The target is a DUF982 domain-containing protein from the Rhizobium/Agrobacterium group.

Target sequence: MMVVPGDWMYGLEVWLPGQAHPVDVKSTNEASALLAERWPVTFGPAFEYALATCAAVTEGQLPAEEARQALVEAAIAVGIVCTQRVQGAPAAPRL

Starting binder: MSESEFLIRIYIIMMLKDFIAAAQLGDEELAKEYRKLYIKYKKKLKEAAGGSREELERIMEEYREEVRRIRRRYEERKRKKAQ

A model of the two together, with the target as the first chain:
């Protein structure tokens, strides 16, 4: 399976507080939008690192998978559940 | 990618970096104000997609004016705490 440019090999389902359904995040662009616009905090080292990593990926300075991992760690820091999706199988978080 | 789309992408990254820098200062009010500006001006830029470079630059000048207002309030708060 070929990875679409800008998309991660495996997407994430992110369970924001107060939401009945997860947000499906499959790319750095979607991750940065989620962090910048809908995150429960506006500062903190994991949050700041995740946004900075998204910016660096978008500028071509880091691989897209770095933004995916940074989003996972930002979610852990605030108690947000992420589940990984794989083709044809339920996703499992990776730490 | 059109010139408009390219400029909008650059401007969104610039505003994101401003937000990151504000968050790194550790002032919750300042960070929340930058988030509001990011959301507002990202929307304005996207609504102006296909517009002229001059229109996009005008939107960004409005953004910079708002940043200056936010920064002045922040500096005033810092000065009062230093008294």
């Amino acid at each position: 399976m070929m990875v679409v440019p800008g998309d991660w090999m495996y997407g994430l389902e992110v369970w924001l507080p107060g939401q009945a359904h997860p947000v499906d995040v499959k790319s750095t662009n979607e991750a940065s939008a989620l962090l910048a616009e809908r995150w429960p905090v506006t500062f903190g080292p994991a949050f700041e690192y995740a946004l900075a990593t998204c910016a660096a990926v978008t500028e071509g300075q880091l691989p897209a998978e770095e933004a995916r991992q940074a989003l996972v760690e930002a979610a852990i820091a605030v108690g947000i559940v992420c589940t990984q999706r794989v083709q044809g199988a339920p996703a499992a978080p990776r730490l | 990618m059109s010139e408009s789309e390219f400029l909008i992408r650059i401007y969104i990254i610039m505003m994101l970096k401003d937000f990151i820098a504000a968050a790194q200062l550790g002032d919750e009010e300042l960070a929340k104000e930058y988030r509001k500006l990011y959301i507002k001006y990202k929307k304005k830029l996207k609504e102006a997609a296909g517009g002229s470079r001059e229109e996009l630059e005008r939107i960004m000048e409005e953004y910079r004016e708002e940043v200056r207002r936010i920064r002045r309030r922040y500096e005033e708060r810092k000065r009062k705490k230093a008294q």

Every structure here, and every gain, loss or tie in binding, is a computational estimate rather than a measurement.

Problem: Does a variant with leucine in place of the binder's Phe19 and arginine in place of its Gln24 hold the target more tightly?

Solution: The prediction is yes, and it becomes the incumbent, the design to beat. Both positions lie on the binder's first helix. Leucine keeps phenylalanine's contacts with the target's Ala36 and Leu51 but gives up Phe47. Arginine lies against the target's Glu48, as glutamine did, now offering an opposite charge. Either a better hydrophobic fit or that attraction could help; the pair leaves the credit undivided.

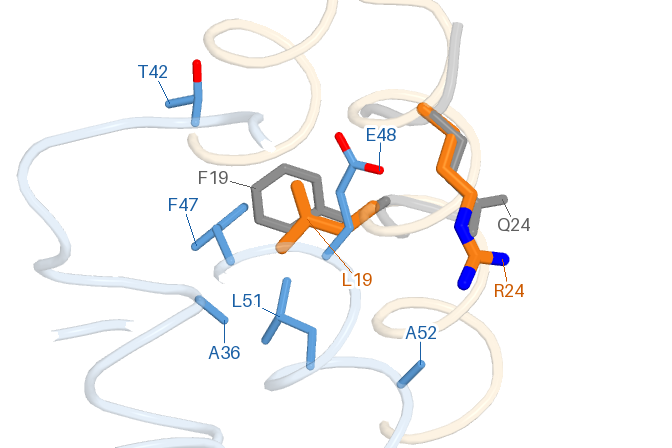
Leucine replaces Phe19 and arginine replaces Gln24 near the target's Ala36, Phe47, Glu48 and Leu51, with old side chains gray, new ones orange and target residues blue. Only one of the repeated predictions is pictured each time, with dashes for its possible hydrogen bonds; some don't hold up in repeat predictions, and the text doesn't count them.

Problem: Rate tyrosine in place of both the binder's Gly26 and Ala31: helps, hurts or neutral?

Solution: It is predicted to hurt badly, leaving no reliable model of the complex. Gly26, in a binder loop, only grazed the target's Phe43, while Ala31, on the second helix, rested against the target's Thr42. Two large rings probably crowd this target loop, though either alone might be responsible.

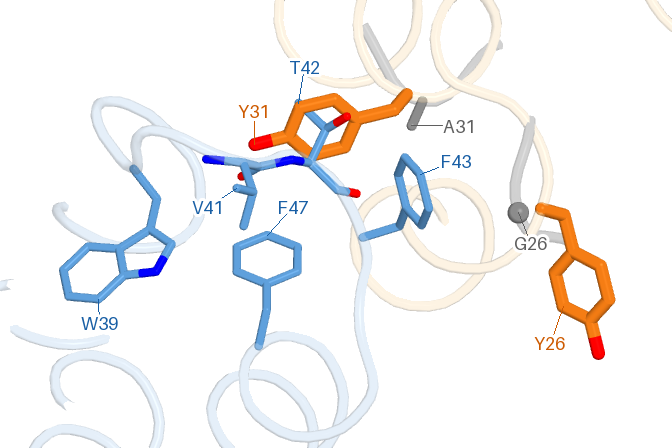
Tyrosines replace Gly26 and Ala31, overlaid on the earlier pose near the target's Thr42 and Phe43.

Problem: Would glycine in place of the binder's Ala31 make it a weaker binder?

Solution: Not weaker but stronger, by prediction, and this variant takes over as incumbent. Without its methyl group, position 31 scarcely reaches the target's Thr42. Meanwhile the binder's Ala23 shifts from the target's Phe43 to Phe47, and the binder's Arg35 gains a hydrogen bond to the backbone of the target's Leu35. Glycine usually destabilizes a helix, but here the extra room may let the binder settle more comfortably.

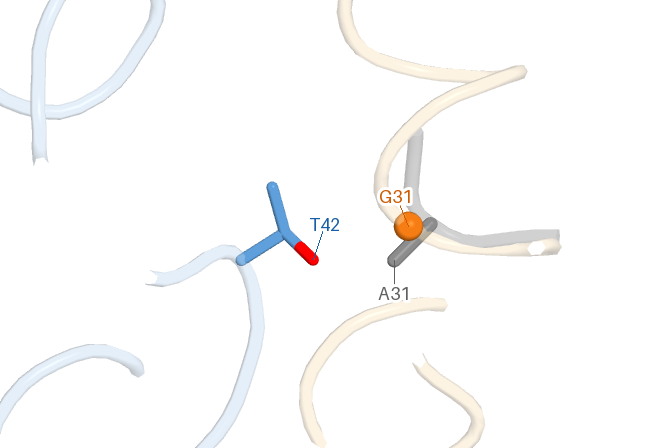
Glycine replaces Ala31 beside the target's Thr42.

Problem: What is the expected outcome of lysine in place of the binder's Arg35?

Solution: Probably diminished binding, so the incumbent stays. From the second helix, arginine hydrogen-bonds to the target's backbone at Leu35, Ala36, Trp39 and Val41, and leans on Glu37. Lysine touches Glu37 and Thr42 but makes none of those bonds. The charge is unchanged, so the likely loss is arginine's flat guanidinium group, which can reach several backbone carbonyls at once.

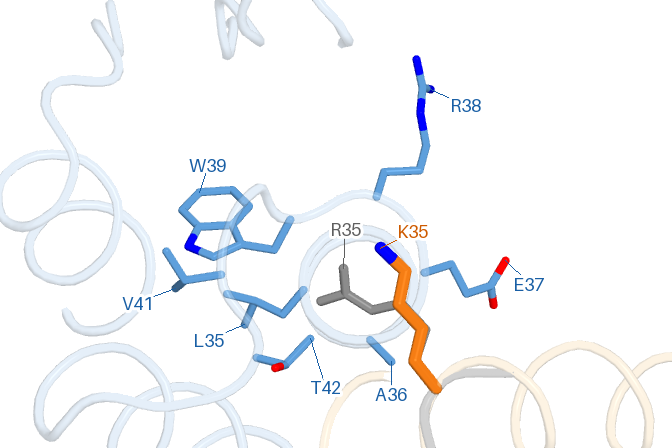
Lysine replaces Arg35 among the target's Leu35, Ala36, Glu37, Trp39, Val41 and Thr42.

Problem: Up, down or flat: binding with threonine in place of the binder's Ile13 and alanine in place of its Tyr34?

Solution: Flat, by prediction, and neither mutation is kept. On the first helix, Ile13 sat against the target's Thr58 and Glu59; threonine sits against Ala55 and Glu59. Position 34, on the second helix, has no lasting target contact either way. The binder's Leu16 picks up the target's Ser32, while its Leu19 leaves Leu51. This partly polar patch seems to accept a smaller, more polar side chain.

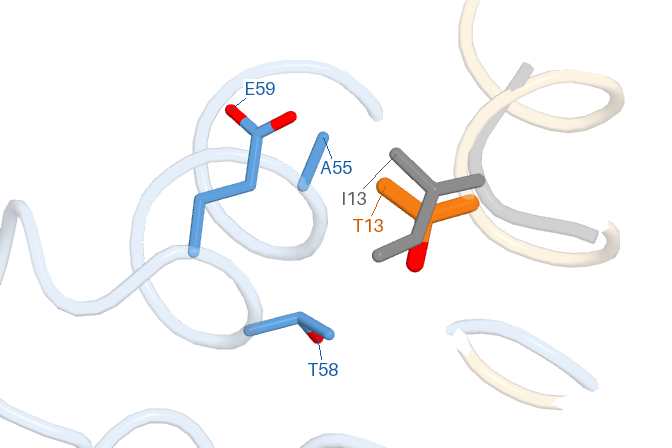
Threonine replaces Ile13 near the target's Ala55, Thr58 and Glu59.

Problem: Does tyrosine in place of the binder's Arg35 reduce affinity?

Solution: Yes, predicted affinity falls steeply, and no dependable pose remains. Tyrosine's rigid ring and lone hydroxyl seem a poor substitute for arginine's spread of hydrogen bonds to the target's backbone. Lysine at least kept the charge and flexibility, which may be why it cost less.

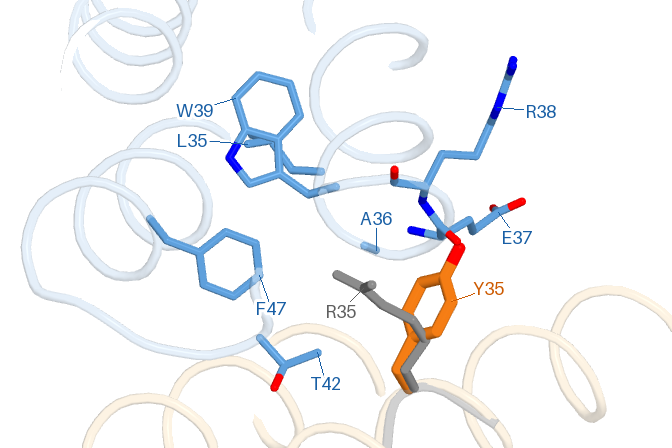
Tyrosine replaces Arg35, overlaid on the earlier pose near the target's Leu35, Ala36, Glu37 and Trp39.

Problem: Does a variant with lysine in place of the binder's Arg35 and arginine in place of its Lys43 grip more tightly?

Solution: Seemingly not; its modelled grip loosens. This time lysine touches the target's Glu37 and bonds to the backbone of Trp39, but arginine's other backbone bonds are missing. Position 43, farther along the second helix, has no steady target contact with either residue. Since lysine at 35 also lost on its own, it is the likely cause.

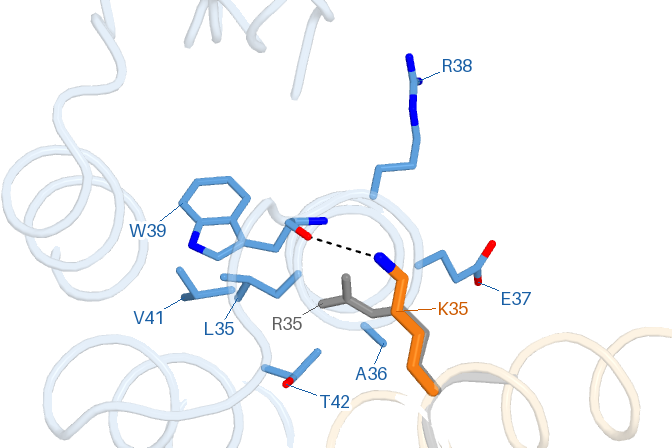
Lysine replaces Arg35 near the target's Glu37 and Trp39.

Problem: Helps, hurts or neutral: alanine in place of the binder's Lys81?

Solution: Neutral in the prediction, so the incumbent stands. Near the end of the third helix, neither residue keeps contact with the target, and this charge appears to matter little.

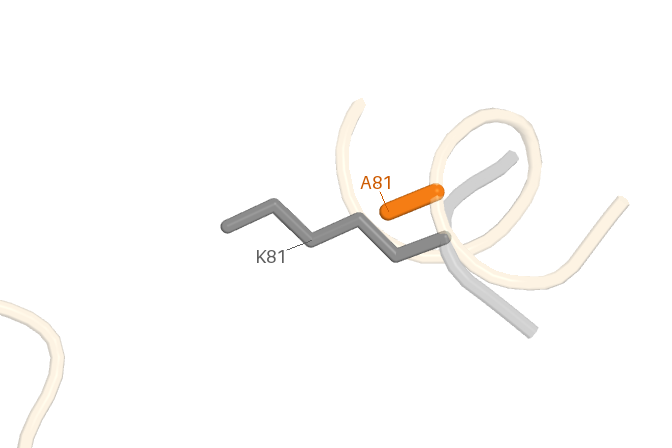
Alanine replaces Lys81, with no target residue close enough to draw.

Problem: Might alanine in place of the binder's Leu25 weaken binding?

Solution: Not weaker, just equivalent in the model, and leucine stays. This first-helix position makes no steady target contact before or after. The target's Leu51 trades the binder's Leu19 for its Leu16, apparently an even exchange.

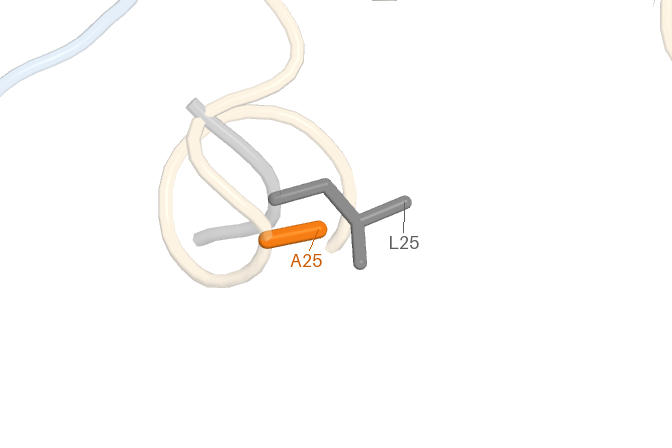
Alanine replaces Leu25, with no target residue within drawing range.

Problem: What should we expect from lysine in place of the binder's Arg24?

Solution: Probably unchanged binding, so arginine stays. In the incumbent, Arg24 both lies against the target's Glu48 and forms a salt bridge with it. Lysine keeps the contact and the positive charge, but not the bridge. The binder's Arg35 also drops its bond to the target's Leu35. Neither interaction seems essential in itself.

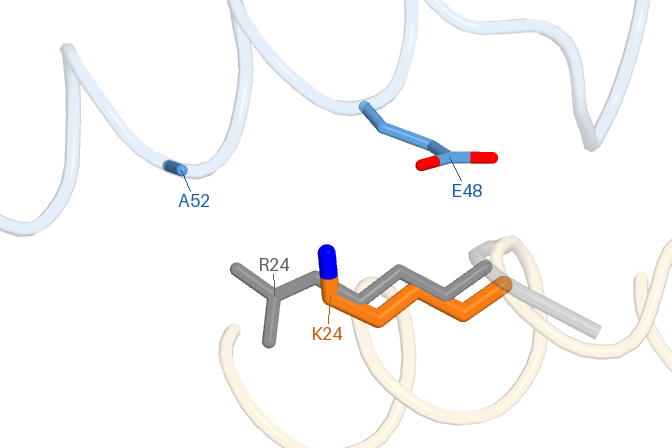
Lysine replaces Arg24 near the target's Glu48 and Ala52.

Problem: Does binding go up, down or stay flat with phenylalanine in place of the binder's Tyr38?

Solution: Far down, by prediction, with no trustworthy placement of the binder. Tyr38, on the second helix, rests against the target's Ala36 and Glu37. Phenylalanine removes only the hydroxyl, so that group appears important. Yet the modelled contacts show no hydrogen bond from it and don't explain so large a loss.

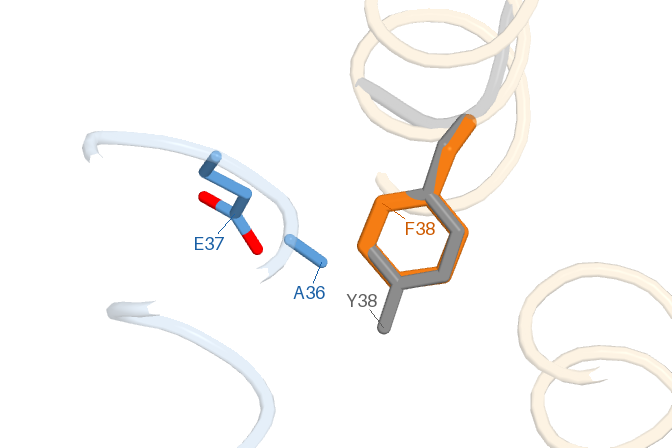
Phenylalanine replaces Tyr38, overlaid on the earlier pose beside the target's Ala36 and Glu37.

Problem: Does tyrosine in place of the binder's Arg24 lower affinity?

Solution: Yes, computed affinity decreases. Tyrosine still touches the target's Glu48 but forms no salt bridge. Lysine lost that bridge too without penalty, so the better inference is that a flexible, positive side chain suits this acidic spot more than a neutral ring does.

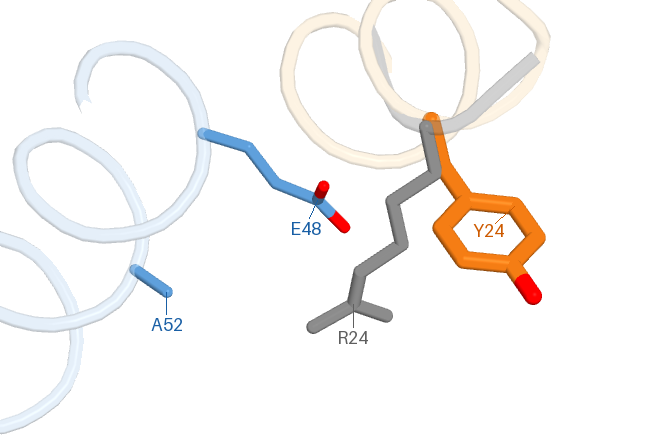
Tyrosine replaces Arg24 near the target's Glu48 and Ala52.

Problem: Does a variant with valine in place of the binder's Ile20 and glutamine in place of its Lys32 hold on more tightly?

Solution: Seemingly not; the predicted grip stays similar, and the incumbent remains. Valine, on the first helix, keeps isoleucine's contacts with the target's Leu51 and Ala52. Glutamine, on the second, settles against the target's Thr42, which lysine only brushed. The binder's Leu16 gains the target's Ser32 and Cys54, while its Leu19 loses Leu51. Extra contacts need not add up to a better design.

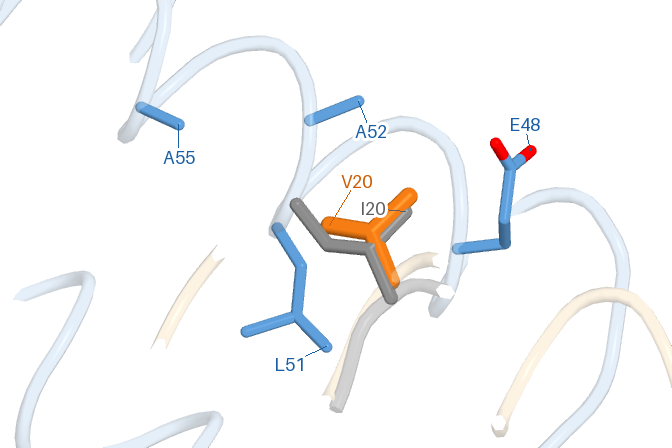
Valine replaces Ile20 near the target's Leu51 and Ala52.

Problem: Rate valine in place of the binder's Ile13: helps, hurts or neutral?

Solution: The model calls it neutral, and isoleucine stays. Valine reaches the same target residues, Thr58 and Glu59, although the binder's Leu19 again slips off Leu51. Like threonine, valine shares isoleucine's branching next to the backbone, and that compact shape may be enough here.

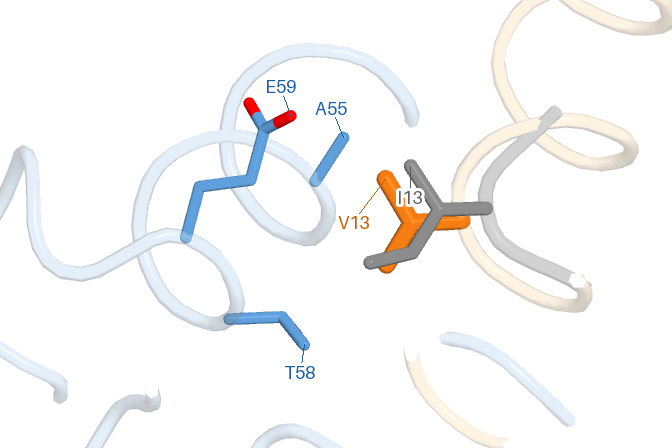
Valine replaces Ile13 near the target's Thr58 and Glu59.

Problem: Would glutamate in place of the binder's Arg73 make it a weaker binder?

Solution: No, it is predicted to be equivalent, and is not adopted. Neither residue at this third-helix position has a steady target contact, which probably explains why even a charge reversal passes unnoticed.

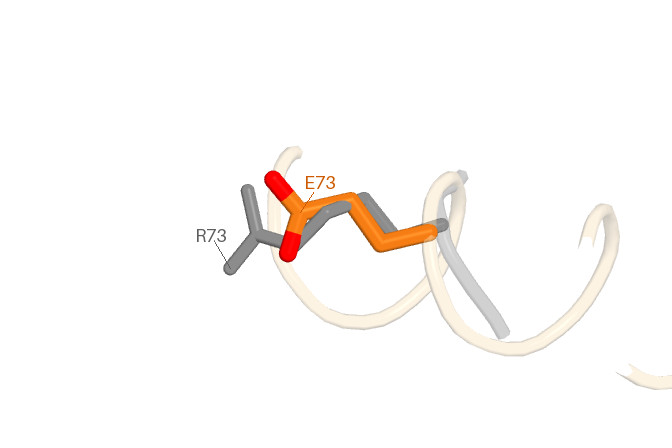
Glutamate replaces Arg73, with no target residue near enough to show.

Problem: What is the expected outcome of asparagine in place of the binder's Glu28 and tyrosine in place of its Arg35?

Solution: Probably much diminished binding, with no credible pose. Glu28, early in the second helix, lay against the target's Phe43 and made a backbone hydrogen bond to Thr42. Tyrosine at 35, which removes arginine's bonding network, caused a similar collapse alone, so this variant says little about asparagine.

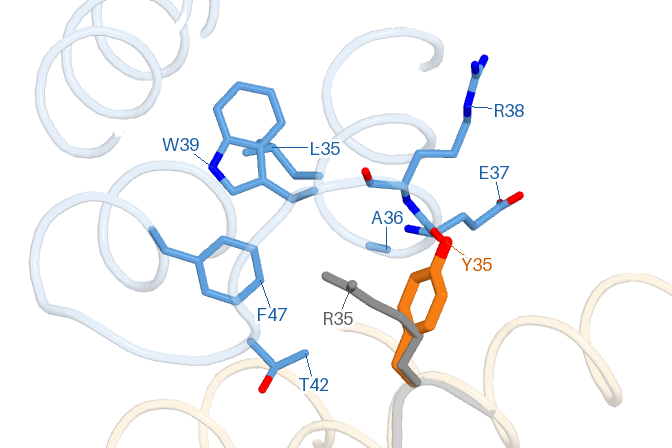
Tyrosine replaces Arg35, set onto the earlier pose near the target's Leu35, Ala36, Trp39 and Thr42.

Problem: Up, down or flat: binding with tyrosine in place of the binder's Ile13 and tryptophan in place of its Leu19?

Solution: Sharply down in the prediction, which finds no convincing pose. Ile13 met the target's Thr58 and Glu59, and Leu19 met Ala36 and Leu51. Two bulky rings may keep the first helix from seating. Neither was tried alone, and phenylalanine did fit at 19 in the starting design, so aromatics are not simply forbidden there.

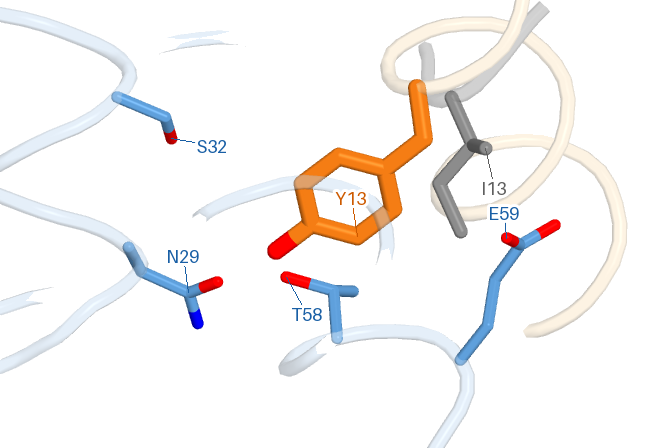
Tyrosine replaces Ile13, overlaid on the earlier pose near the target's Ser32, Thr58 and Glu59.

The best design overall carries leucine in place of Phe19, arginine in place of Gln24 and glycine in place of Ala31. It is predicted to bind far better than the start, with a confidently modelled interface.

Final binder: MSESEFLIRIYIIMMLKDLIAAARLGDEELGKEYRKLYIKYKKKLKEAAGGSREELERIMEEYREEVRRIRRRYEERKRKKAQ

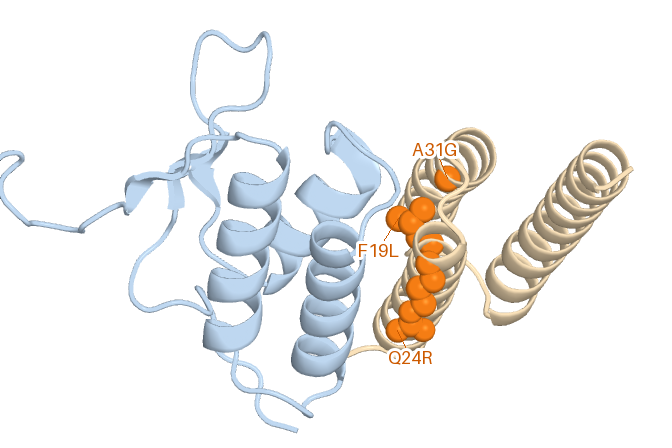
The final complex, with the target pale blue, the binder pale orange and the side chains changed from the start as orange spheres.

For this target, the predictions favor a first helix with moderately sized hydrophobic residues: Leu16 on the target's Ala55, Leu19 on Ala36 and Leu51, Ile20 on Leu51 and Ala52, and little Ala23 against Phe47 and Glu48. Binder position 13 accepts compact branched side chains, and 24 prefers arginine or lysine facing the target's Glu48. The binder's Lys17 and Lys42 form salt bridges with the target's Glu59 and Glu37, though neither was varied.

On the second helix, the predictions favor arginine at 35 for bonding to the target's backbone, tyrosine at 38 against Ala36 and Glu37, and glycine at 31 beside Thr42. The binder's Glu28 and Ile39 round out the contact, at the target's Phe43 and Glu37. The predictions argue against replacing Arg35, removing Tyr38's hydroxyl, putting tyrosine at 24, or adding pairs of large rings at 26 and 31 or at 13 and 19. Single mutations away from the interface offer no predicted gain.